Side-chain substitutions in a minibinder against a flavodoxin-like protein

The surface that this binder covers is built mostly from loops of its target, a flavodoxin-like domain-containing protein from Methanocella. It includes a polar pocket, a patch of aromatic side chains, and a glycine-containing loop with charged residues nearby. The binder has 64 residues, arranged as three helices and a C-terminal tail. Every structure and every effect on binding described here comes from computation rather than experiment.

Target sequence: MKIGIIVHSQTGHNLAVAEALKAKLAAAGHSANIERINPVDPKQTDAKKIQIEKLPDLSAYDALVLAAPVQAFSLSNVMKAYLPHLPALNGKKVAIFVTKGLPFNWTGGNSSVSAIKNAVESKGGVVVGSELMAWGGDADRDKRIGDMVDRLSKLF

Starting binder sequence: MTLEEFLKIIDRDTKDYPKEVTERMKELARKYYPKYGKDEKLYMIYFRKIFDELVEEGYLEPED

This is the structural model for those sequences.
Amino acid sequence: MKIGIIVHSQTGHNLAVAEALKAKLAAAGHSANIERINPVDPKQTDAKKIQIEKLPDLSAYDALVLAAPVQAFSLSNVMKAYLPHLPALNGKKVAIFVTKGLPFNWTGGNSSVSAIKNAVESKGGVVVGSELMAWGGDADRDKRIGDMVDRLSKLF
Amino acid sequence: MTLEEFLKIIDRDTKDYPKEVTERMKELARKYYPKYGKDEKLYMIYFRKIFDELVEEGYLEPED
């Protein structure tokens, strides 16, 4: 499948996971591309005012992955600003992953996944799975990333 | 949520963390509980203070 990985990453956490997922999808025989979304003004914190630098063309992708961090107990403002720009997804499979600072899913992780899922479904996409990952924690982060991207890759 | 319940949640959800991070998180949970942890309306402030202090002290990285 041709898979688009649409990622917001301010300091590289979600990007690192996206790179690992791209490599895993390629090893499984998929064609995977990372589409990193960036704000025009990275200092803008009001989600209503955030402009996305370049909206990726999703028409060539068979399936998608949407990824972003929790920021201040909710989905990042950049991803919130991007989601309304999703095109009609016409039954495309979508997987979700979200990184978070605190280990607790109820301090923004669950709500961030729900926000992406709702936006995807409102556009006719099919959410096939989601993952939450606390970034801080231990020396086994690389293994946890590997295990998580293994699970995500099997959704396609 | 009582302080004792929250301390158990911290132990559960940080079992893969270095023990020094878990123990510091529990210390901060105790520190801020009297002012912020008893009232569910203040939980966002409670959790923010714990997280920000762990980051400032170098136990956790900032959010992505």

In the starting model, the binder's first helix lies against target Pro103, Phe104 and Trp106, while its third helix covers target Phe73, Gly101 and Leu102. The tail runs past target Trp135 into the pocket around Ser9 to Asn14. Each mutant is made from, and compared with, the best design so far, called the current lead.

With R48E, the binder is predicted to bind the target about as tightly as before. Arg48, in the third helix, rests against target Phe73, and glutamate does the same. Since reversing the charge makes little difference, the contact probably relies on the aliphatic stem that both side chains share. The lead keeps Arg48.

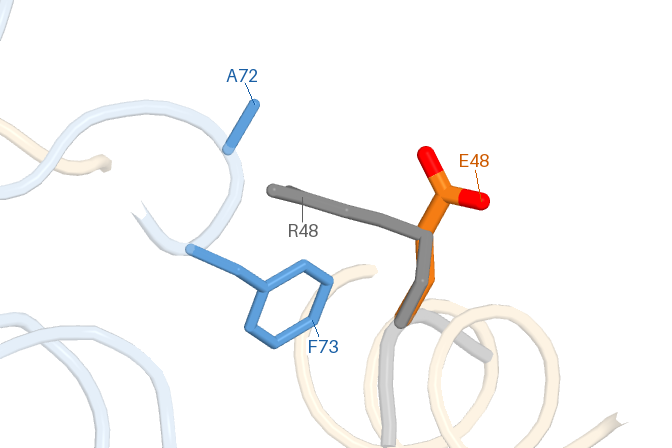
R48E beside target Ala72 and Phe73, with the old side chain in gray, the new one in orange and target residues in blue. Each close-up shows one of several predicted models, with close polar atoms joined by dashes; the text goes by what most predictions agree on, which may be fewer bonds.

In this binder, D64L greatly reduces predicted binding. The terminal Asp64 hydrogen-bonds to target Ser9, Thr11 and Asn14, and to the target backbone from Gln10 through Asn14. Such a cradle of polar groups suits a carboxylate, whereas a leucine side chain cannot accept hydrogen bonds. The mutant cannot be placed reliably on the target, which suggests that an anchor has been lost. Asp64 stays.

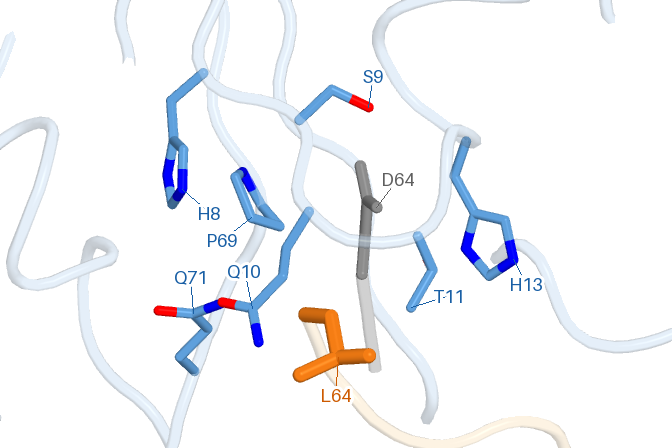
D64L among target residues including Ser9, Gln10, Thr11 and His13.

Once F47L is introduced, the modelled interaction strengthens. Phe47, in the third helix, contacts target Phe73, Trp106 and Thr107. Leucine gives up Thr107 but keeps the aromatic partners, and binder Met1, Phe6 and Tyr43 now also meet Trp106. The smaller hydrophobic side chain may let its neighbours close around the tryptophan. This mutant becomes the current lead.

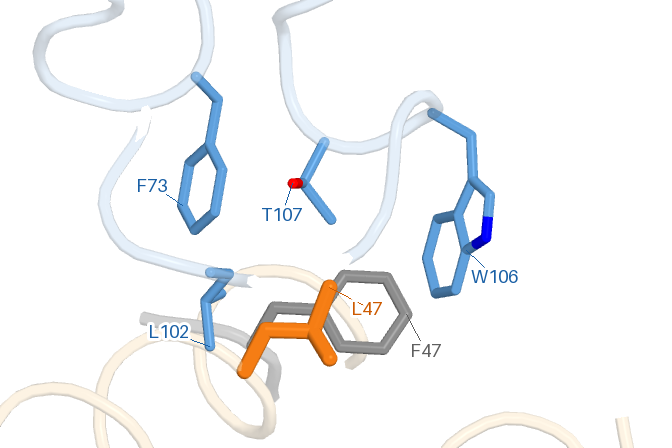
F47L with target Phe73, Leu102, Trp106 and Thr107.

Following D16Q, the binder is expected to bind more strongly. Asp16, in the loop after the first helix, only grazes target Asp140 and Arg144, and glutamine lies just as lightly against Ala134, Asp138 and Arg144. Elsewhere, binder Pro18 gains contact with target Asp138, and binder Met25 with target Phe104. Binder Tyr17 stops packing against target Gly136, and binder Glu61 loses its hydrogen bond to target His13. Removing a negative charge near the target's aspartates plausibly relieves repulsion. D16Q is carried forward.

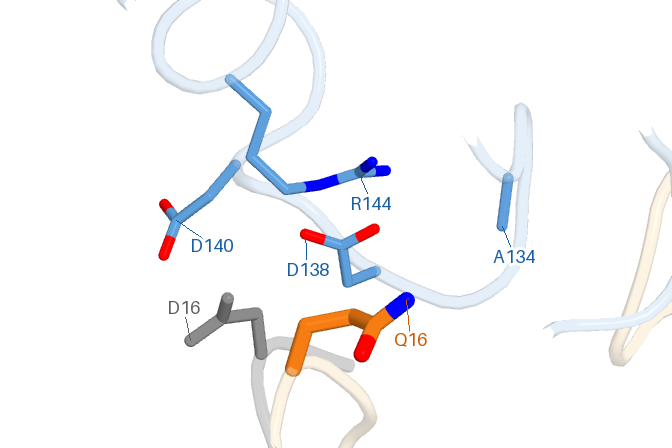
D16Q near target Ala134, Asp138, Asp140 and Arg144.

For I10L, the computed verdict is strongly unfavorable. Either side chain at this first-helix position touches target Phe104, but with leucine, binder Met1 and Phe6 lose target Trp106. The Tyr17 and Glu61 contacts lost with D16Q return without making up the difference. Leucine branches farther from the backbone than isoleucine, which may alter how the helix sits on the aromatic patch. The mutation is dropped.

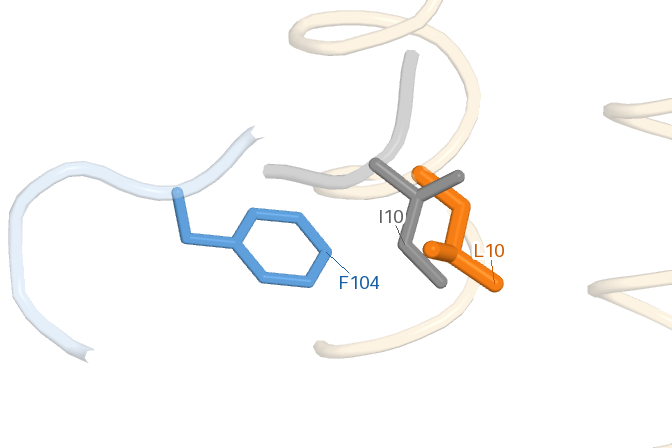
I10L against target Phe104.

P62G marks a large predicted regression from the current lead. Proline and glycine alike make only glancing contact with target His13 from the tail, and the same Tyr17 and Glu61 contacts reappear, so the contacts do not explain the result. One possibility is that glycine loosens the tail, making it costlier to order on binding. Pro62 is retained.

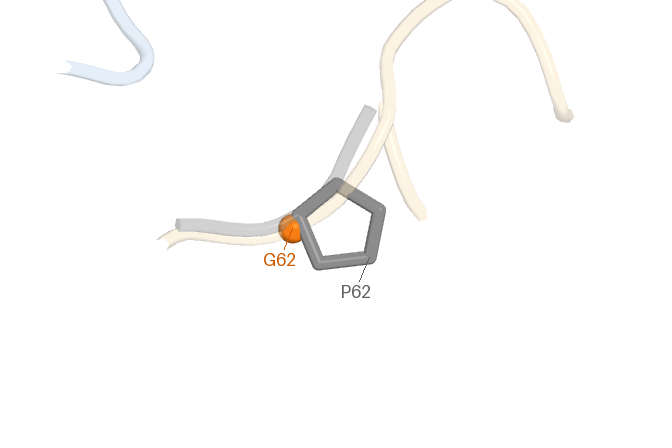
P62G, with no target residue close enough to be drawn.

With I10V/P18Q, the binder is predicted to hold the target more tightly. Val10 preserves the contact with target Phe104 and, unlike leucine, shares isoleucine's branching at the beta carbon. In the loop before the second helix, Gln18 still touches target Asp138 and adds a backbone-to-backbone hydrogen bond with Gly137, which binder Val21 now also contacts. Replacing proline frees a backbone amide and may let the two loops pair more closely, although neither mutation is tested alone. Both enter the lead.

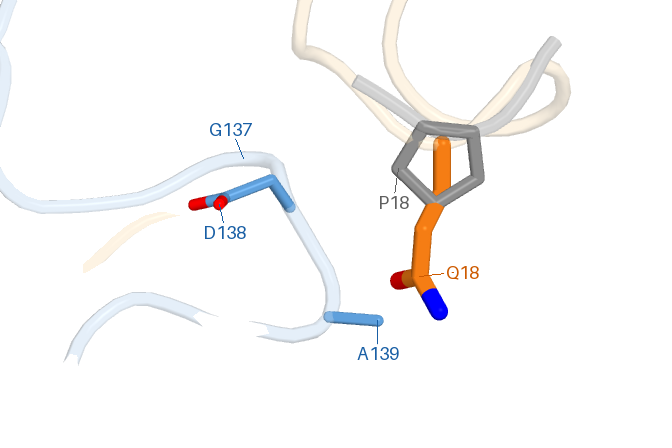
P18Q beside target Gly137, Asp138 and Ala139.

In the new lead, F6L/M25E sharply reduces computed binding. Phe6, in the first helix, lies against target Phe104 and Trp106, whereas leucine scarcely reaches Phe104, a residue that binder Leu47 now contacts. In the second helix, Glu25 touches target Pro103 as methionine does, but brings a charge to a nonpolar surface. Either the lost aromatic packing or the added charge could be responsible, and neither mutation is kept.

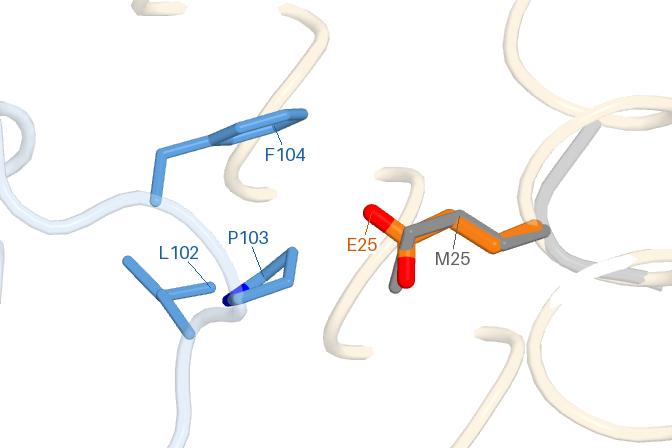
M25E near target Leu102, Pro103 and Phe104.

Once Q18Y/E61N is introduced, the predicted interaction weakens greatly. In the current lead, Gln18 pairs with the backbone of target Gly137. Glu61, in the tail, hydrogen-bonds to target Trp135 and once more to His13, and forms a salt bridge with Arg141. The shorter, neutral asparagine cannot form that bridge, and tyrosine adds bulk to the loop. No dependable bound arrangement emerges for the mutant, and the two effects cannot be separated. The lead is unchanged.

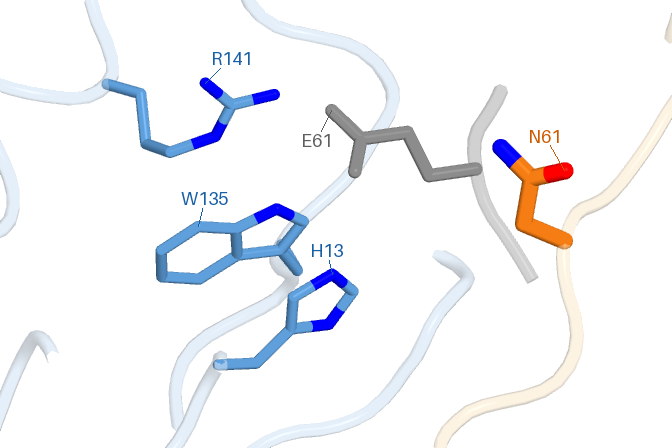
E61N with target His13, Trp135 and Arg141.

Following M1I/F51Y, the binder is expected to bind more weakly. The N-terminal Met1 rests on target Trp106, while isoleucine finds no lasting contact. Tyr51, in the third helix, covers target Gly101 and Leu102 just as phenylalanine does. The lost methionine contact is the visible difference, but a cost from the added hydroxyl cannot be excluded. Both mutations are set aside.

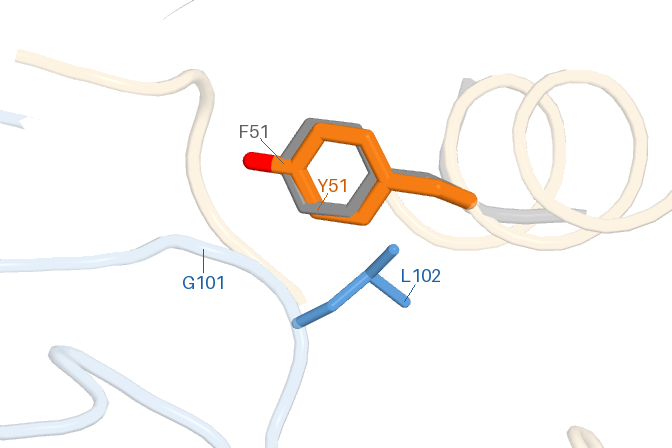
F51Y against target Gly101 and Leu102.

For M44Y/E61S, the prediction is strongly unfavorable. Tyrosine at position 44, in the third helix, maintains methionine's contact with target Phe73. Ser61, however, only brushes target His13, Trp135 and Arg141, without glutamate's hydrogen bonds, packing or salt bridge. This points toward position 61, though Tyr44 may contribute. Neither is adopted.

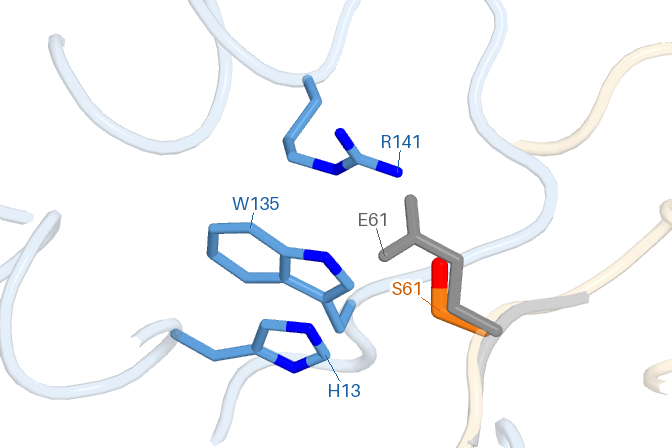
E61S with target His13, Trp135 and Arg141.

E61L alone is a computed step back from the current lead. Leucine still lies against target Trp135 but forfeits the hydrogen bonds and the salt bridge, and binder Leu60 loses target Gly136. Hydrophobic bulk thus seems unable to replace the carboxylate here, and Glu61 stays.

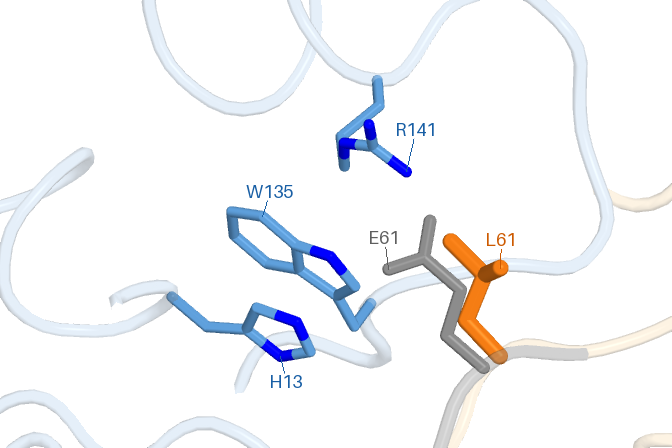
E61L with target His13, Trp135 and Arg141.

With P62N, the modelled binder holds the target about as tightly as the lead does. Asparagine, like proline, merely skims target His13. The proline ring therefore seems dispensable, and the earlier result with glycine may reflect that residue's unusual backbone freedom. The lead keeps Pro62.

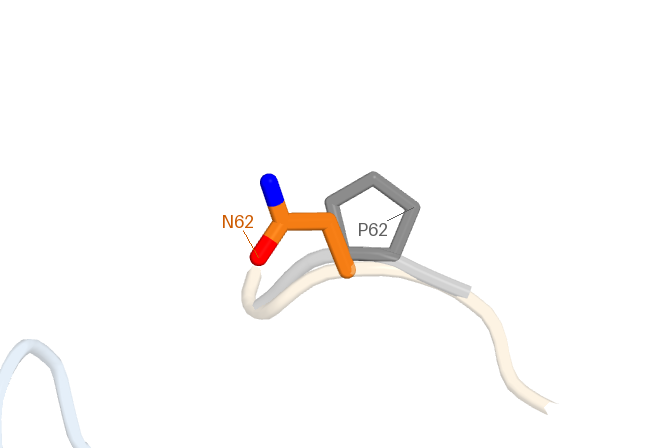
P62N, with no target residue near enough to be shown.

In this binder, E63Y greatly reduces predicted binding. Glu63, in the tail, lies along target Gln71 and hydrogen-bonds to the backbone of Ala72. Tyrosine retains the packing but not the bond, which may be needed to position the tail beside the pocket. The mutation is discarded.

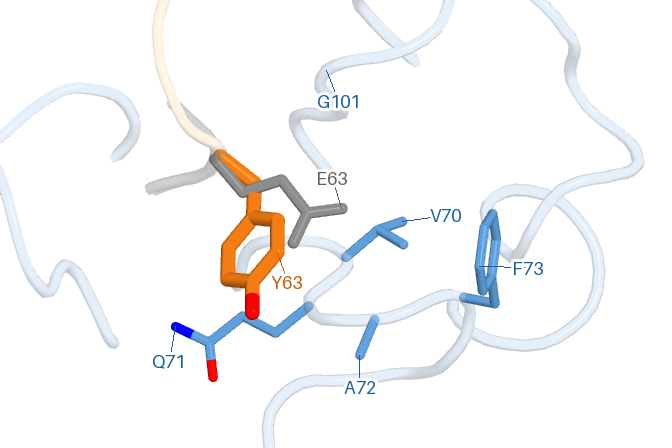
E63Y among target residues including Gln71, Ala72 and Phe73.

Once L47Y/D64T is introduced, the computed interaction becomes much weaker. Tyrosine puts a large ring back where Leu47 meets target Phe73 and Trp106, and threonine removes the side-chain carboxylate that Asp64 presents to the pocket. The mutant has no trustworthy placement on the target. The outcome resembles that of D64L, but either mutation could contribute, and neither is kept.

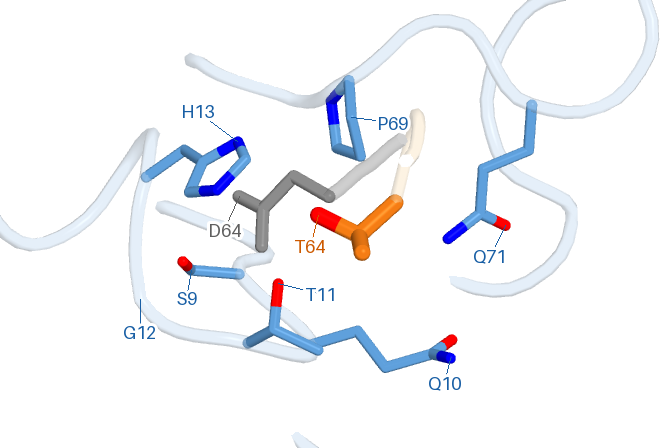
D64T, laid onto the earlier design's pose, with target Ser9 to His13, Pro69 and Gln71.

Following T14R, the binder is predicted to bind far more weakly. Thr14, just past the first helix, sits against target Pro103, whereas arginine makes no stable contact. Binder Phe6 also loses target Trp106, and binder Asp13 loses target Phe104. The long, charged side chain probably fits poorly here and disturbs the adjoining helix. Thr14 remains.

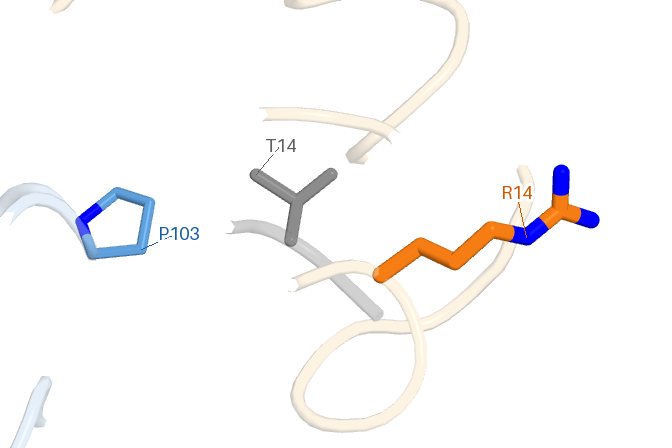
T14R beside target Pro103.

The best design overall carries I10V/D16Q/P18Q/F47L. It is predicted to bind far better than the starting binder, and its interface is modelled with confidence.

Final binder sequence: MTLEEFLKIVDRDTKQYQKEVTERMKELARKYYPKYGKDEKLYMIYLRKIFDELVEEGYLEPED

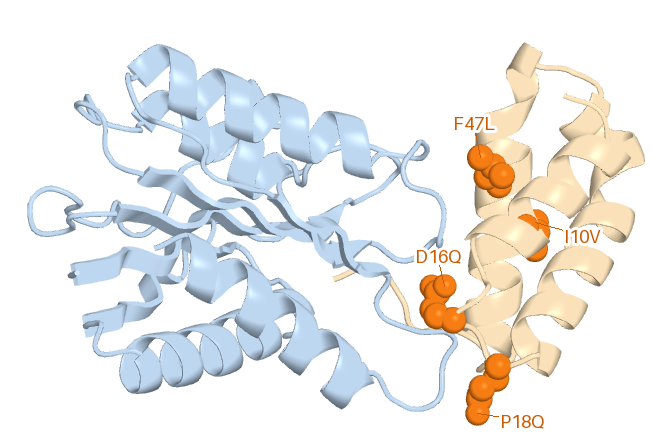
The final complex, with the target in pale blue, the binder in pale orange and the side chains changed by I10V/D16Q/P18Q/F47L as orange spheres.

Against this target, the predictions favor a binder with an acidic tail: Asp64 in the polar pocket, Glu63 at the backbone of target Ala72, and Glu61 reaching target His13, Trp135 and Arg141. Over the aromatic patch they favor well-fitted, largely nonpolar side chains, with leucine rather than phenylalanine at binder position 47, a beta-branched residue at 10 and the compact threonine at 14. Binder Met1, Phe6, Met25, Met44 and Phe51 complete this face, although they are varied only in double mutants. Near the target's Gly137 and Asp138, the preference is for neutral glutamine at binder position 16 and, at least together with Val10, glutamine at 18.

Binder position 48 tolerates a reversed charge, and position 62 accepts asparagine. The predictions argue against removing the side-chain carboxylates of the tail, and against glycine at 62, leucine at 10 or arginine at 14.